# Changing a minibinder against cyclopentanol dehydrogenase

The target is a bacterial cyclopentanol dehydrogenase.

Target sequence: MIVQTGSMWAIQAIGATPSAAYSAANAGVHAMVRNLAIELAPYNIRINAVAPAVVETPVYNTFLSDDQVKEVLPTFNAFHPLGRNGQPRDVAEAILFLASEQASWITGTILPVDGGVTAGRQ

Starting binder sequence: SRINLNIIMSPEEVTLIVVPDDDDDDEEDREMAKKVVELVIEKLLPILRMFLGPEYTKDSIKVIIIRR

Backbone model:
Amino acid sequence: MIVQTGSMWAIQAIGATPSAAYSAANAGVHAMVRNLAIELAPYNIRINAVAPAVVETPVYNTFLSDDQVKEVLPTFNAFHPLGRNGQPRDVAEAILFLASEQASWITGTILPVDGGVTAGRQ
Amino acid sequence: SRINLNIIMSPEEVTLIVVPDDDDDDEEDREMAKKVVELVIEKLLPILRMFLGPEYTKDSIKVIIIRR
């Protein structure tokens, strides 16, 4: 389910600077989430987004060998104030919460699920 | 709420996660979910193509339906 969630942030974490185009597209998607939340509310539909940081997924093997992944991924643990890279489960749990009845008053939000990166790196 | 959508963006794909709210496998709710997904894709795709290029198509958007 969450295999692809961290690939944009993974590119940033391995030293590949994200392009302005990816940043602009991401901002556009987040703005659309807020607007759709308003439009869909009369139909009893909630819409939110999660914004993960470095998540350890198989996507890294499309850029790196198995040995390179073993050497590179641990170097990103310290980028997160919580001291570790994310796992797919970290993101999945946030999505499940947002989809649950416990989040019934939450719509139109962009939720950072990033180990504190955006709070510490901005 | 009857349907919950989550959007996750990556370089390879954008993921829509759809969580229907009911337990009764209602055909009407399923048809509503499909229509909402199509609407969201129609709104997402021009944004993605504008900033990331024409190689982004409907196939670049992954839809996952989760049942409770």

All structures here are predicted, and every statement about binding is computed from them rather than measured.

(1) The first mutant carries Asp59Glu, in a binder loop where the aspartate has no steady contact with the target. Predicted affinity stays about the same. Glutamate keeps the charge and adds length but finds no partner either, so the starting design remains the reference, the best design so far against which each mutant is compared.

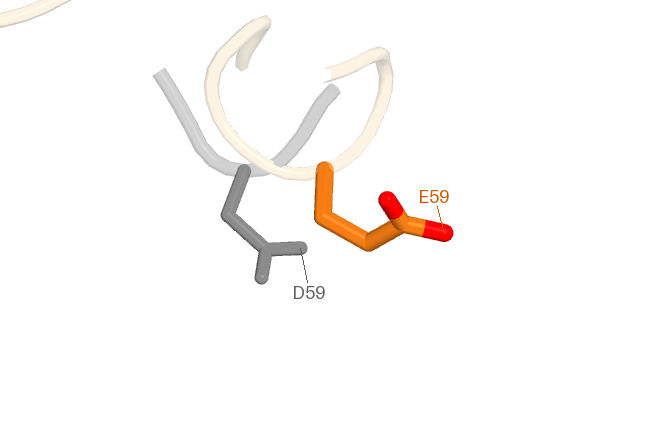
Asp59Glu, with the old side chain in gray and the new one in orange; target residues, blue in these close-ups, are too distant to appear here. Throughout, dashed lines are the polar contacts of just the one model drawn; the discussion ignores those that don't recur across predictions.

(2) Val40Ser changes a position in the binder's helix that rests against target Leu36. The mutant is predicted to impair binding and is set aside. It has no reliable modelled pose, so its contacts cannot be read, but a small polar serine is plausibly a poor neighbor for leucine.

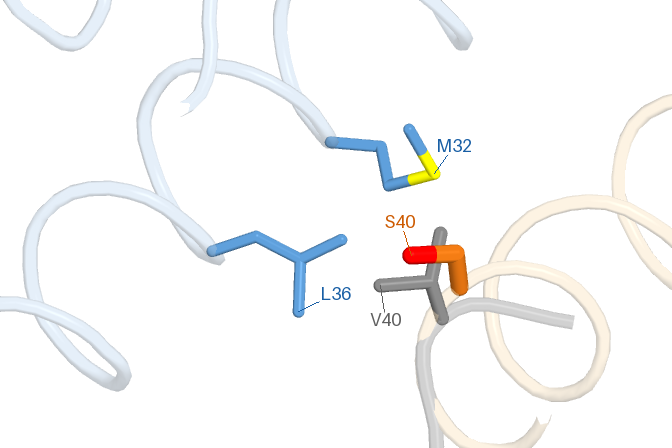
Val40Ser with target Met32 and Leu36.

(3) Ile8Thr and Tyr56Ile come together. Ile8, in the binder's first strand, packs against target Thr5, Val50 and Ile95, while the loop residue Tyr56 has no lasting target contact. Predicted affinity rises, and this mutant becomes the reference. The pose shifts: Thr8 lies against target Val50 and Pro52, and Ile56 stays free of the target. Binder Met9 gains packing and a backbone hydrogen bond with target Tyr22, and binder Glu12 reaches target Val59, although binder Pro11, Val36 and Val40 give up contacts. The new seating may explain the gain, but neither change can be credited alone.

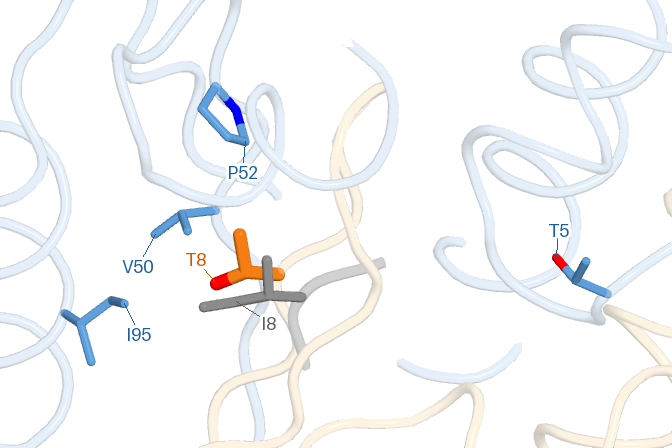
Ile8Thr with target Thr5, Val50, Pro52 and Ile95.

(4) Asp59Glu is now tried on the new reference, where the binder's aspartate still has no target partner. The prediction hardly moves, and the change is not kept. Glutamate again makes no steady contact, which suggests that this position lies outside the interface in both poses.

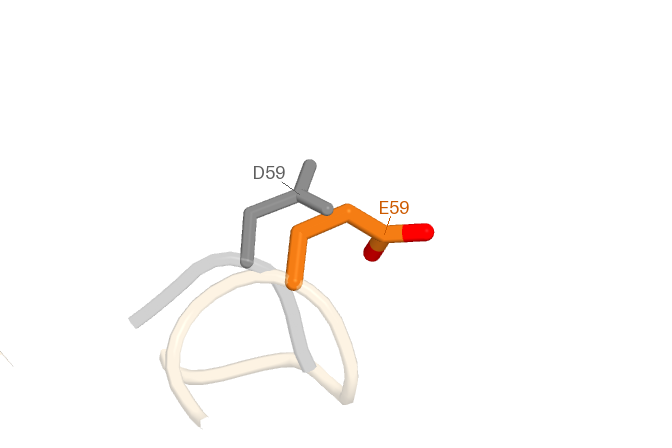
Asp59Glu, with no target residue near enough to draw.

(5) Met9Ser replaces a residue in the binder's first strand that packs against target Tyr22, Ala25, Asn26 and Val29 and makes a backbone hydrogen bond to Tyr22. Predicted affinity falls, so Met9 stays. Serine hydrogen bonds to target His30, but the pose shifts, and binder Ile7 and Glu12 lose target Val33 and Val59, respectively. A short polar side chain probably cannot make up for the broad surface that methionine covers.

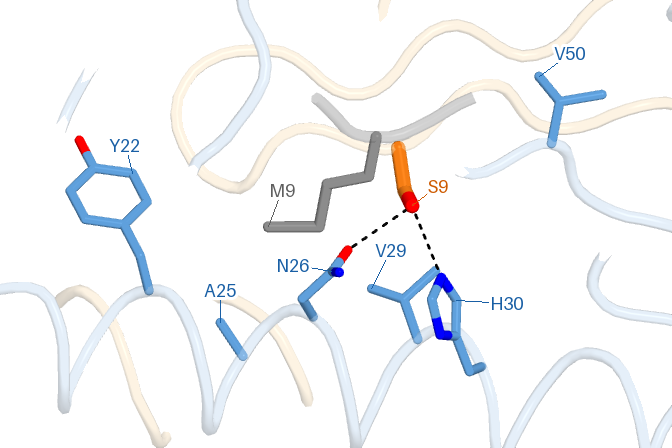
Met9Ser with target Tyr22, Ala25, Asn26, Val29, His30 and Val50.

(6) Arg2Ala lies near the binder's N-terminus, where the arginine leans on target Asn44 and shares a backbone hydrogen bond with it. This change is predicted to impair binding and is dropped. Alanine still touches Asn44, but the hydrogen bond disappears and the pose moves, taking binder Ile7 away from target Val33. Alanine has the same backbone groups, so the arginine side chain may help indirectly by holding this end of the chain in place.

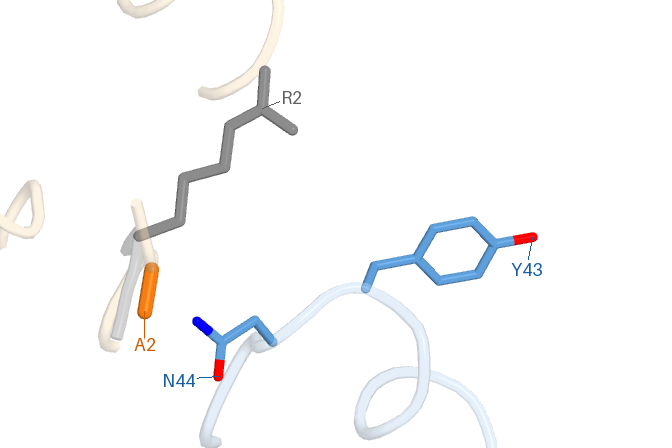
Arg2Ala with target Tyr43 and Asn44.

(7) Leu5Val shortens a side chain in the binder's first strand. The leucine packs against target Ile45 and Ile47, and its backbone pairs with target Arg46 and Asn48. Predicted affinity is essentially unchanged, and the reference keeps leucine. Valine loses Ile45 but retains Ile47 and the backbone pairing. As a hydrophobic residue well suited to strands, it appears to preserve what matters most here.

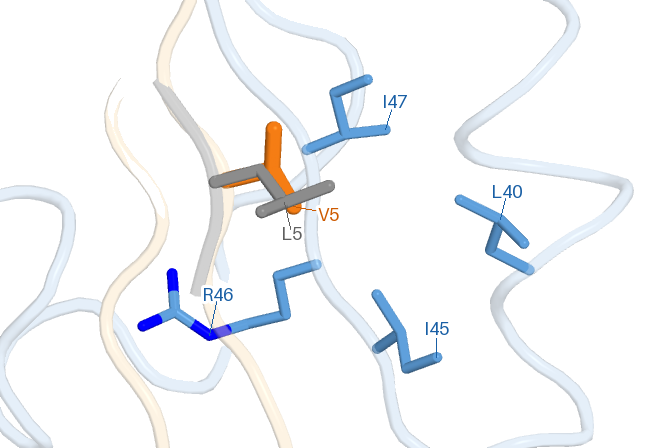
Leu5Val with target Leu40, Ile45, Arg46 and Ile47.

(8) Ile3Lys alters the same binder strand, at a residue that sits against target Ile45 and pairs its backbone with target Arg46. Predicted affinity falls sharply, and Ile3 is retained. The mutant cannot be placed on the target with confidence. A likely reason is that a flexible, charged lysine fits poorly against isoleucine and unsettles the strand pairing.

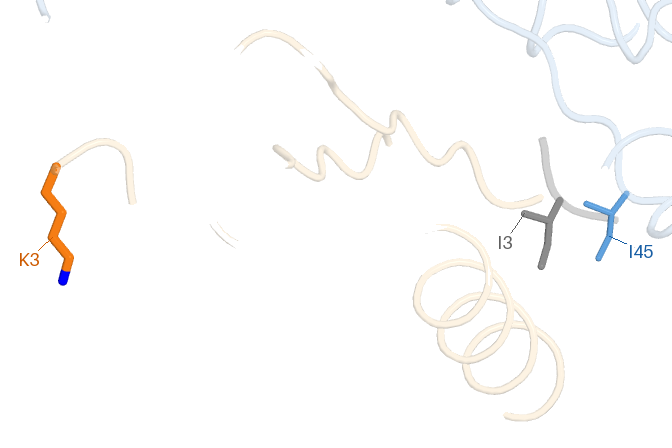
Ile3Lys, overlaid on the reference pose, with target Ile45.

(9) Glu13Asn removes a negative charge from the loop after the binder's first strand, where the glutamate has no persistent target contact. The mutant is predicted to improve binding and becomes the reference. Asparagine has no steady partner either, so contacts do not explain the gain. An effect on the loop's shape or charge is possible.

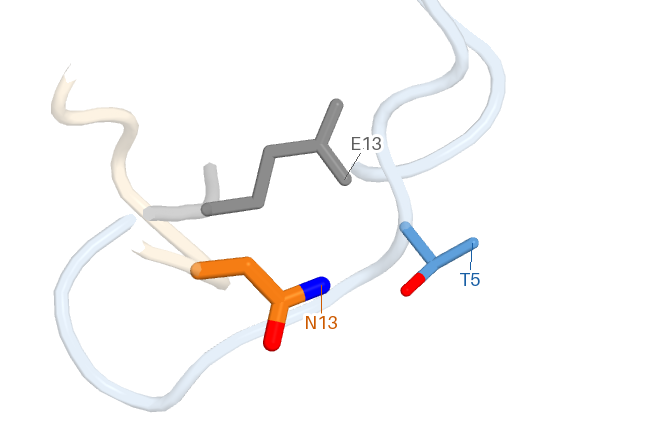
Glu13Asn, with the previous binder overlaid on the new pose, near target Thr5.

(10) Asn4Asp adds a charge to the binder's first strand. The asparagine hydrogen bonds to target Arg46 and to the backbone of target Ala99, and also packs against that alanine. Predicted affinity falls, leaving the reference as it is. In this model aspartate holds no steady target contact. Its side chain cannot donate a hydrogen bond as asparagine's can, and here it seems to gain nothing in exchange.

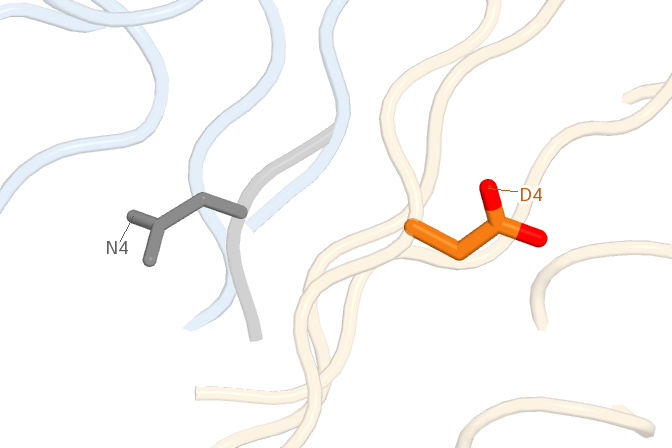
Asn4Asp, with the previous binder overlaid on the new pose and no target residue close enough to show.

(11) Leu52His changes a residue in the binder's helix that covers target Ala21 and Ala25. The result is a drop in predicted affinity, so leucine stays. Histidine lies against target Tyr22 instead, and binder Met9 loses its backbone hydrogen bond to that tyrosine. The flat, polar ring probably matches the small alanine side chains less well than leucine does.

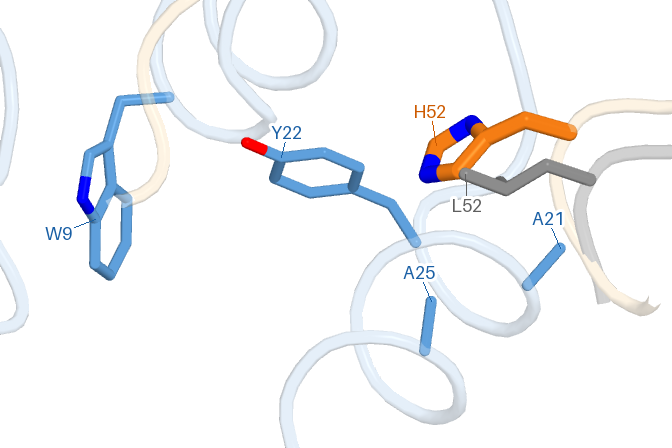
Leu52His with target Trp9, Ala21, Tyr22 and Ala25.

(12) Phe51Met affects the neighboring binder residue, whose ring lies on target Ala24 and Ala25. It is predicted to impair binding and is not carried forward. Methionine touches the same alanines, so the contacts alone do not account for the loss. A rigid ring may cover this shallow surface better than a flexible chain.

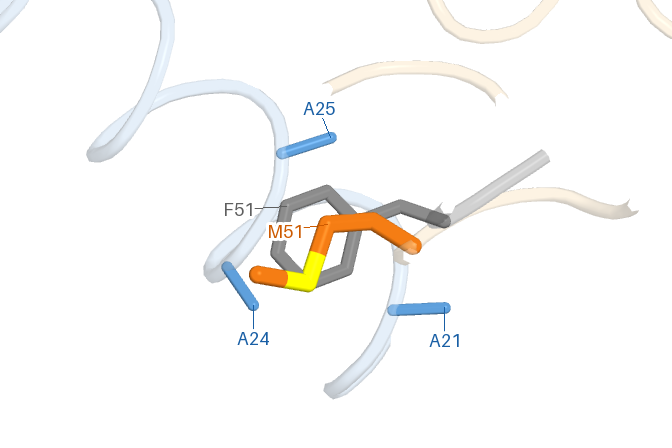
Phe51Met with target Ala21, Ala24 and Ala25.

(13) Asn13Gly removes the side chain from a binder loop residue that has no stable target contact. Predicted affinity rises sharply, making this mutant the reference. Glycine itself only grazes target Trp9, but binder Met9 now packs against that tryptophan, and binder Ser10 gains backbone hydrogen bonds with target Trp9 and Tyr22. Glycine takes little room and allows unusual backbone angles, which probably lets the loop settle against the target. A change can thus act mainly through its neighbors.

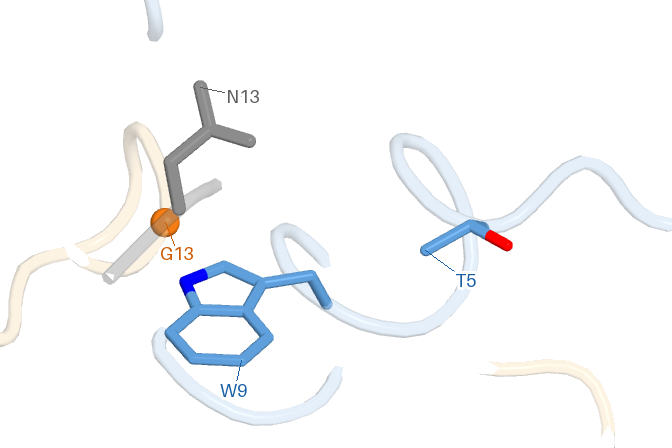
Asn13Gly with target Thr5 and Trp9.

(14) Leu48Phe enlarges a residue in the binder's helix that packs against target Trp9. A steep fall in predicted affinity follows, and Leu48 is kept. Phenylalanine contacts target Val29 instead of the tryptophan, and binder Met9 loses its backbone hydrogen bond to target Tyr22. The ring is probably too bulky for the space that leucine fills.

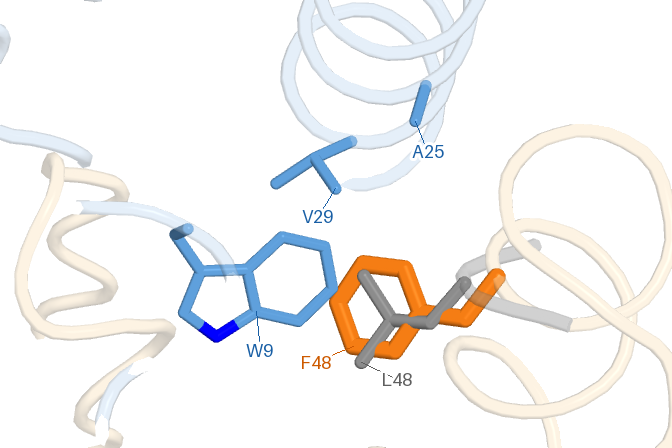
Leu48Phe with target Trp9, Ala25 and Val29.

(15) Asn4Asp returns, now in a binder carrying Gly13. As before, the asparagine hydrogen bonds to target Arg46 and the backbone of target Ala99, and rests against that alanine. This time predicted affinity rises, and the mutant becomes the reference. Aspartate forms a salt bridge with Arg46 and keeps the packing against Ala99. The contrast with mutant 10 suggests that the charge pays off only when the binder is seated so that it can pair with the arginine.

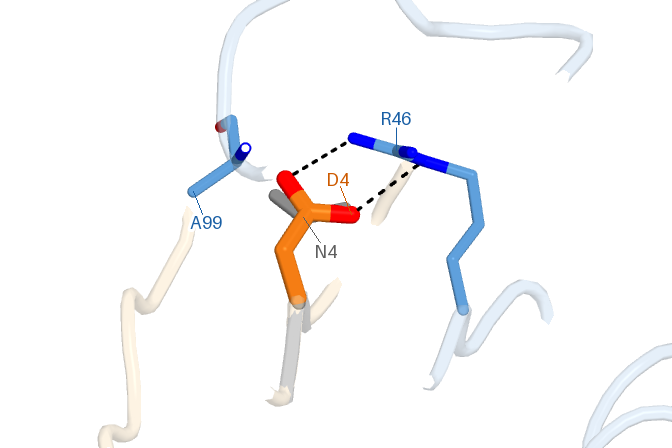
Asn4Asp with target Arg46 and Ala99.

(16) Met9Phe and Leu52Tyr put aromatic rings into the binder's strand and helix. Met9 touches target Trp9, Tyr22, Ala25 and Asn26, and Leu52 touches target Trp9, Ala21 and Ala25. Together the changes are predicted to impair binding, and neither is kept. Phe9 loses the tryptophan, while Tyr52 leaves the alanines to lie against target Met8 and Trp9. Binder Ser10 also loses its backbone hydrogen bonds. Crowding is a plausible cause, but this mutant cannot show which change is responsible.

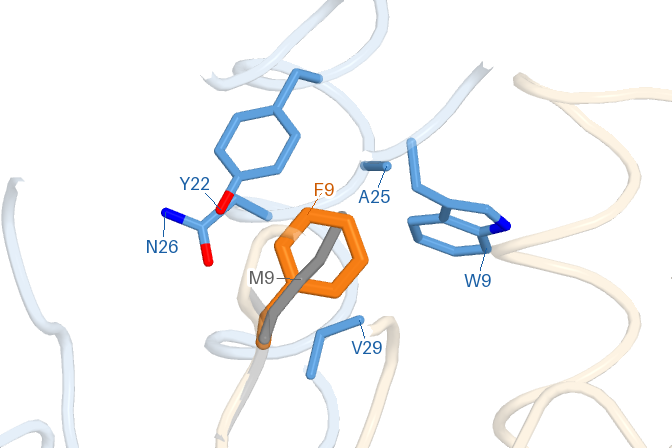
Met9Phe with target Trp9, Tyr22, Ala25, Asn26 and Val29.

(17) Leu52Tyr is next made alone, replacing the binder leucine that sits against target Trp9, Ala21 and Ala25. Predicted affinity falls, and the reference stands. Tyrosine keeps Trp9 and Ala25 and trades Ala21 for target Gln12, while binder Ser10 again loses its hydrogen bonds to target Trp9 and Tyr22. Like histidine, this polar ring seems to disturb nearby backbone contacts. It is enough to cause a loss, so the effect of Met9Phe alone remains unknown.

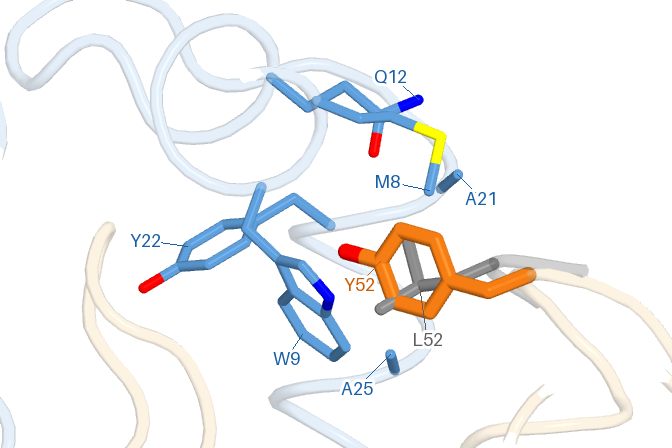
Leu52Tyr with target Met8, Trp9, Gln12, Ala21, Tyr22 and Ala25.

(18) Lys58Ala removes a positive charge from a binder loop position with no regular target contact. Predicted affinity holds roughly level, and the change is not adopted. Alanine also stays clear of the target, consistent with this part of the loop contributing little.

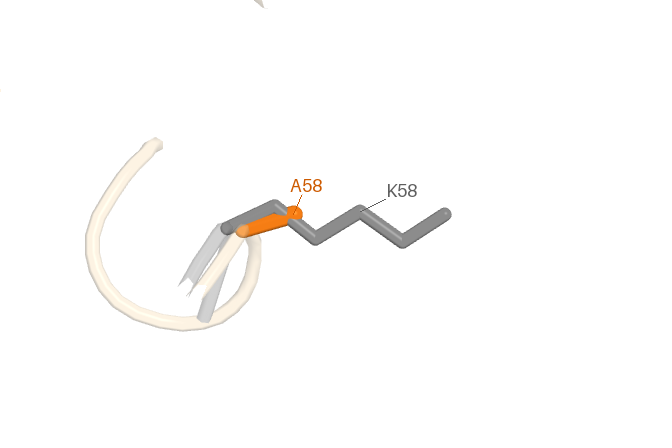
Lys58Ala, with no target residue within drawing range.

The best design overall is mutant 15, which differs from the start by Asn4Asp, Ile8Thr, Glu13Gly and Tyr56Ile. Its modelled interface is confident, and its predicted affinity is far higher than the starting binder's.

Final binder sequence: SRIDLNITMSPEGVTLIVVPDDDDDDEEDREMAKKVVELVIEKLLPILRMFLGPEITKDSIKVIIIRR

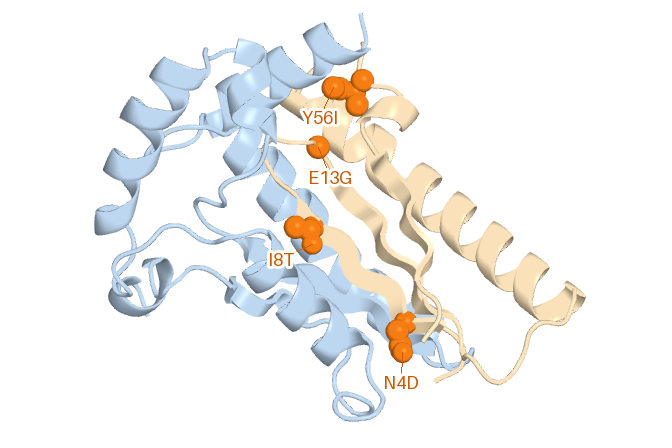
The whole final complex, with the target in pale blue, the binder in pale orange and the side chains that differ from the start as orange spheres.

Against this target, the predictions favor a binder strand whose backbone pairs along target residues 44 to 50. Hydrophobic side chains at binder positions 3, 5 and 7 cover target Ile45, Ile47 and Val33, with either leucine or valine serving at position 5. Arginine is preferred to alanine at position 2, and aspartate suits position 4 provided it can pair with target Arg46.

The predictions also favor close nonpolar packing around target Trp9 and the helical face from Ala21 to Met32. Binder Met9, Leu48, Phe51 and Leu52 supply much of it, and glycine at position 13 appears to let the adjoining loop hydrogen bond to target Trp9 and Tyr22. They argue against lysine at binder position 3, serine at 9 or (as tested in the starting design) 40, phenylalanine at 48, methionine at 51 and polar rings at 52. The changes tried at binder positions 58 and 59, away from the interface, make little predicted difference.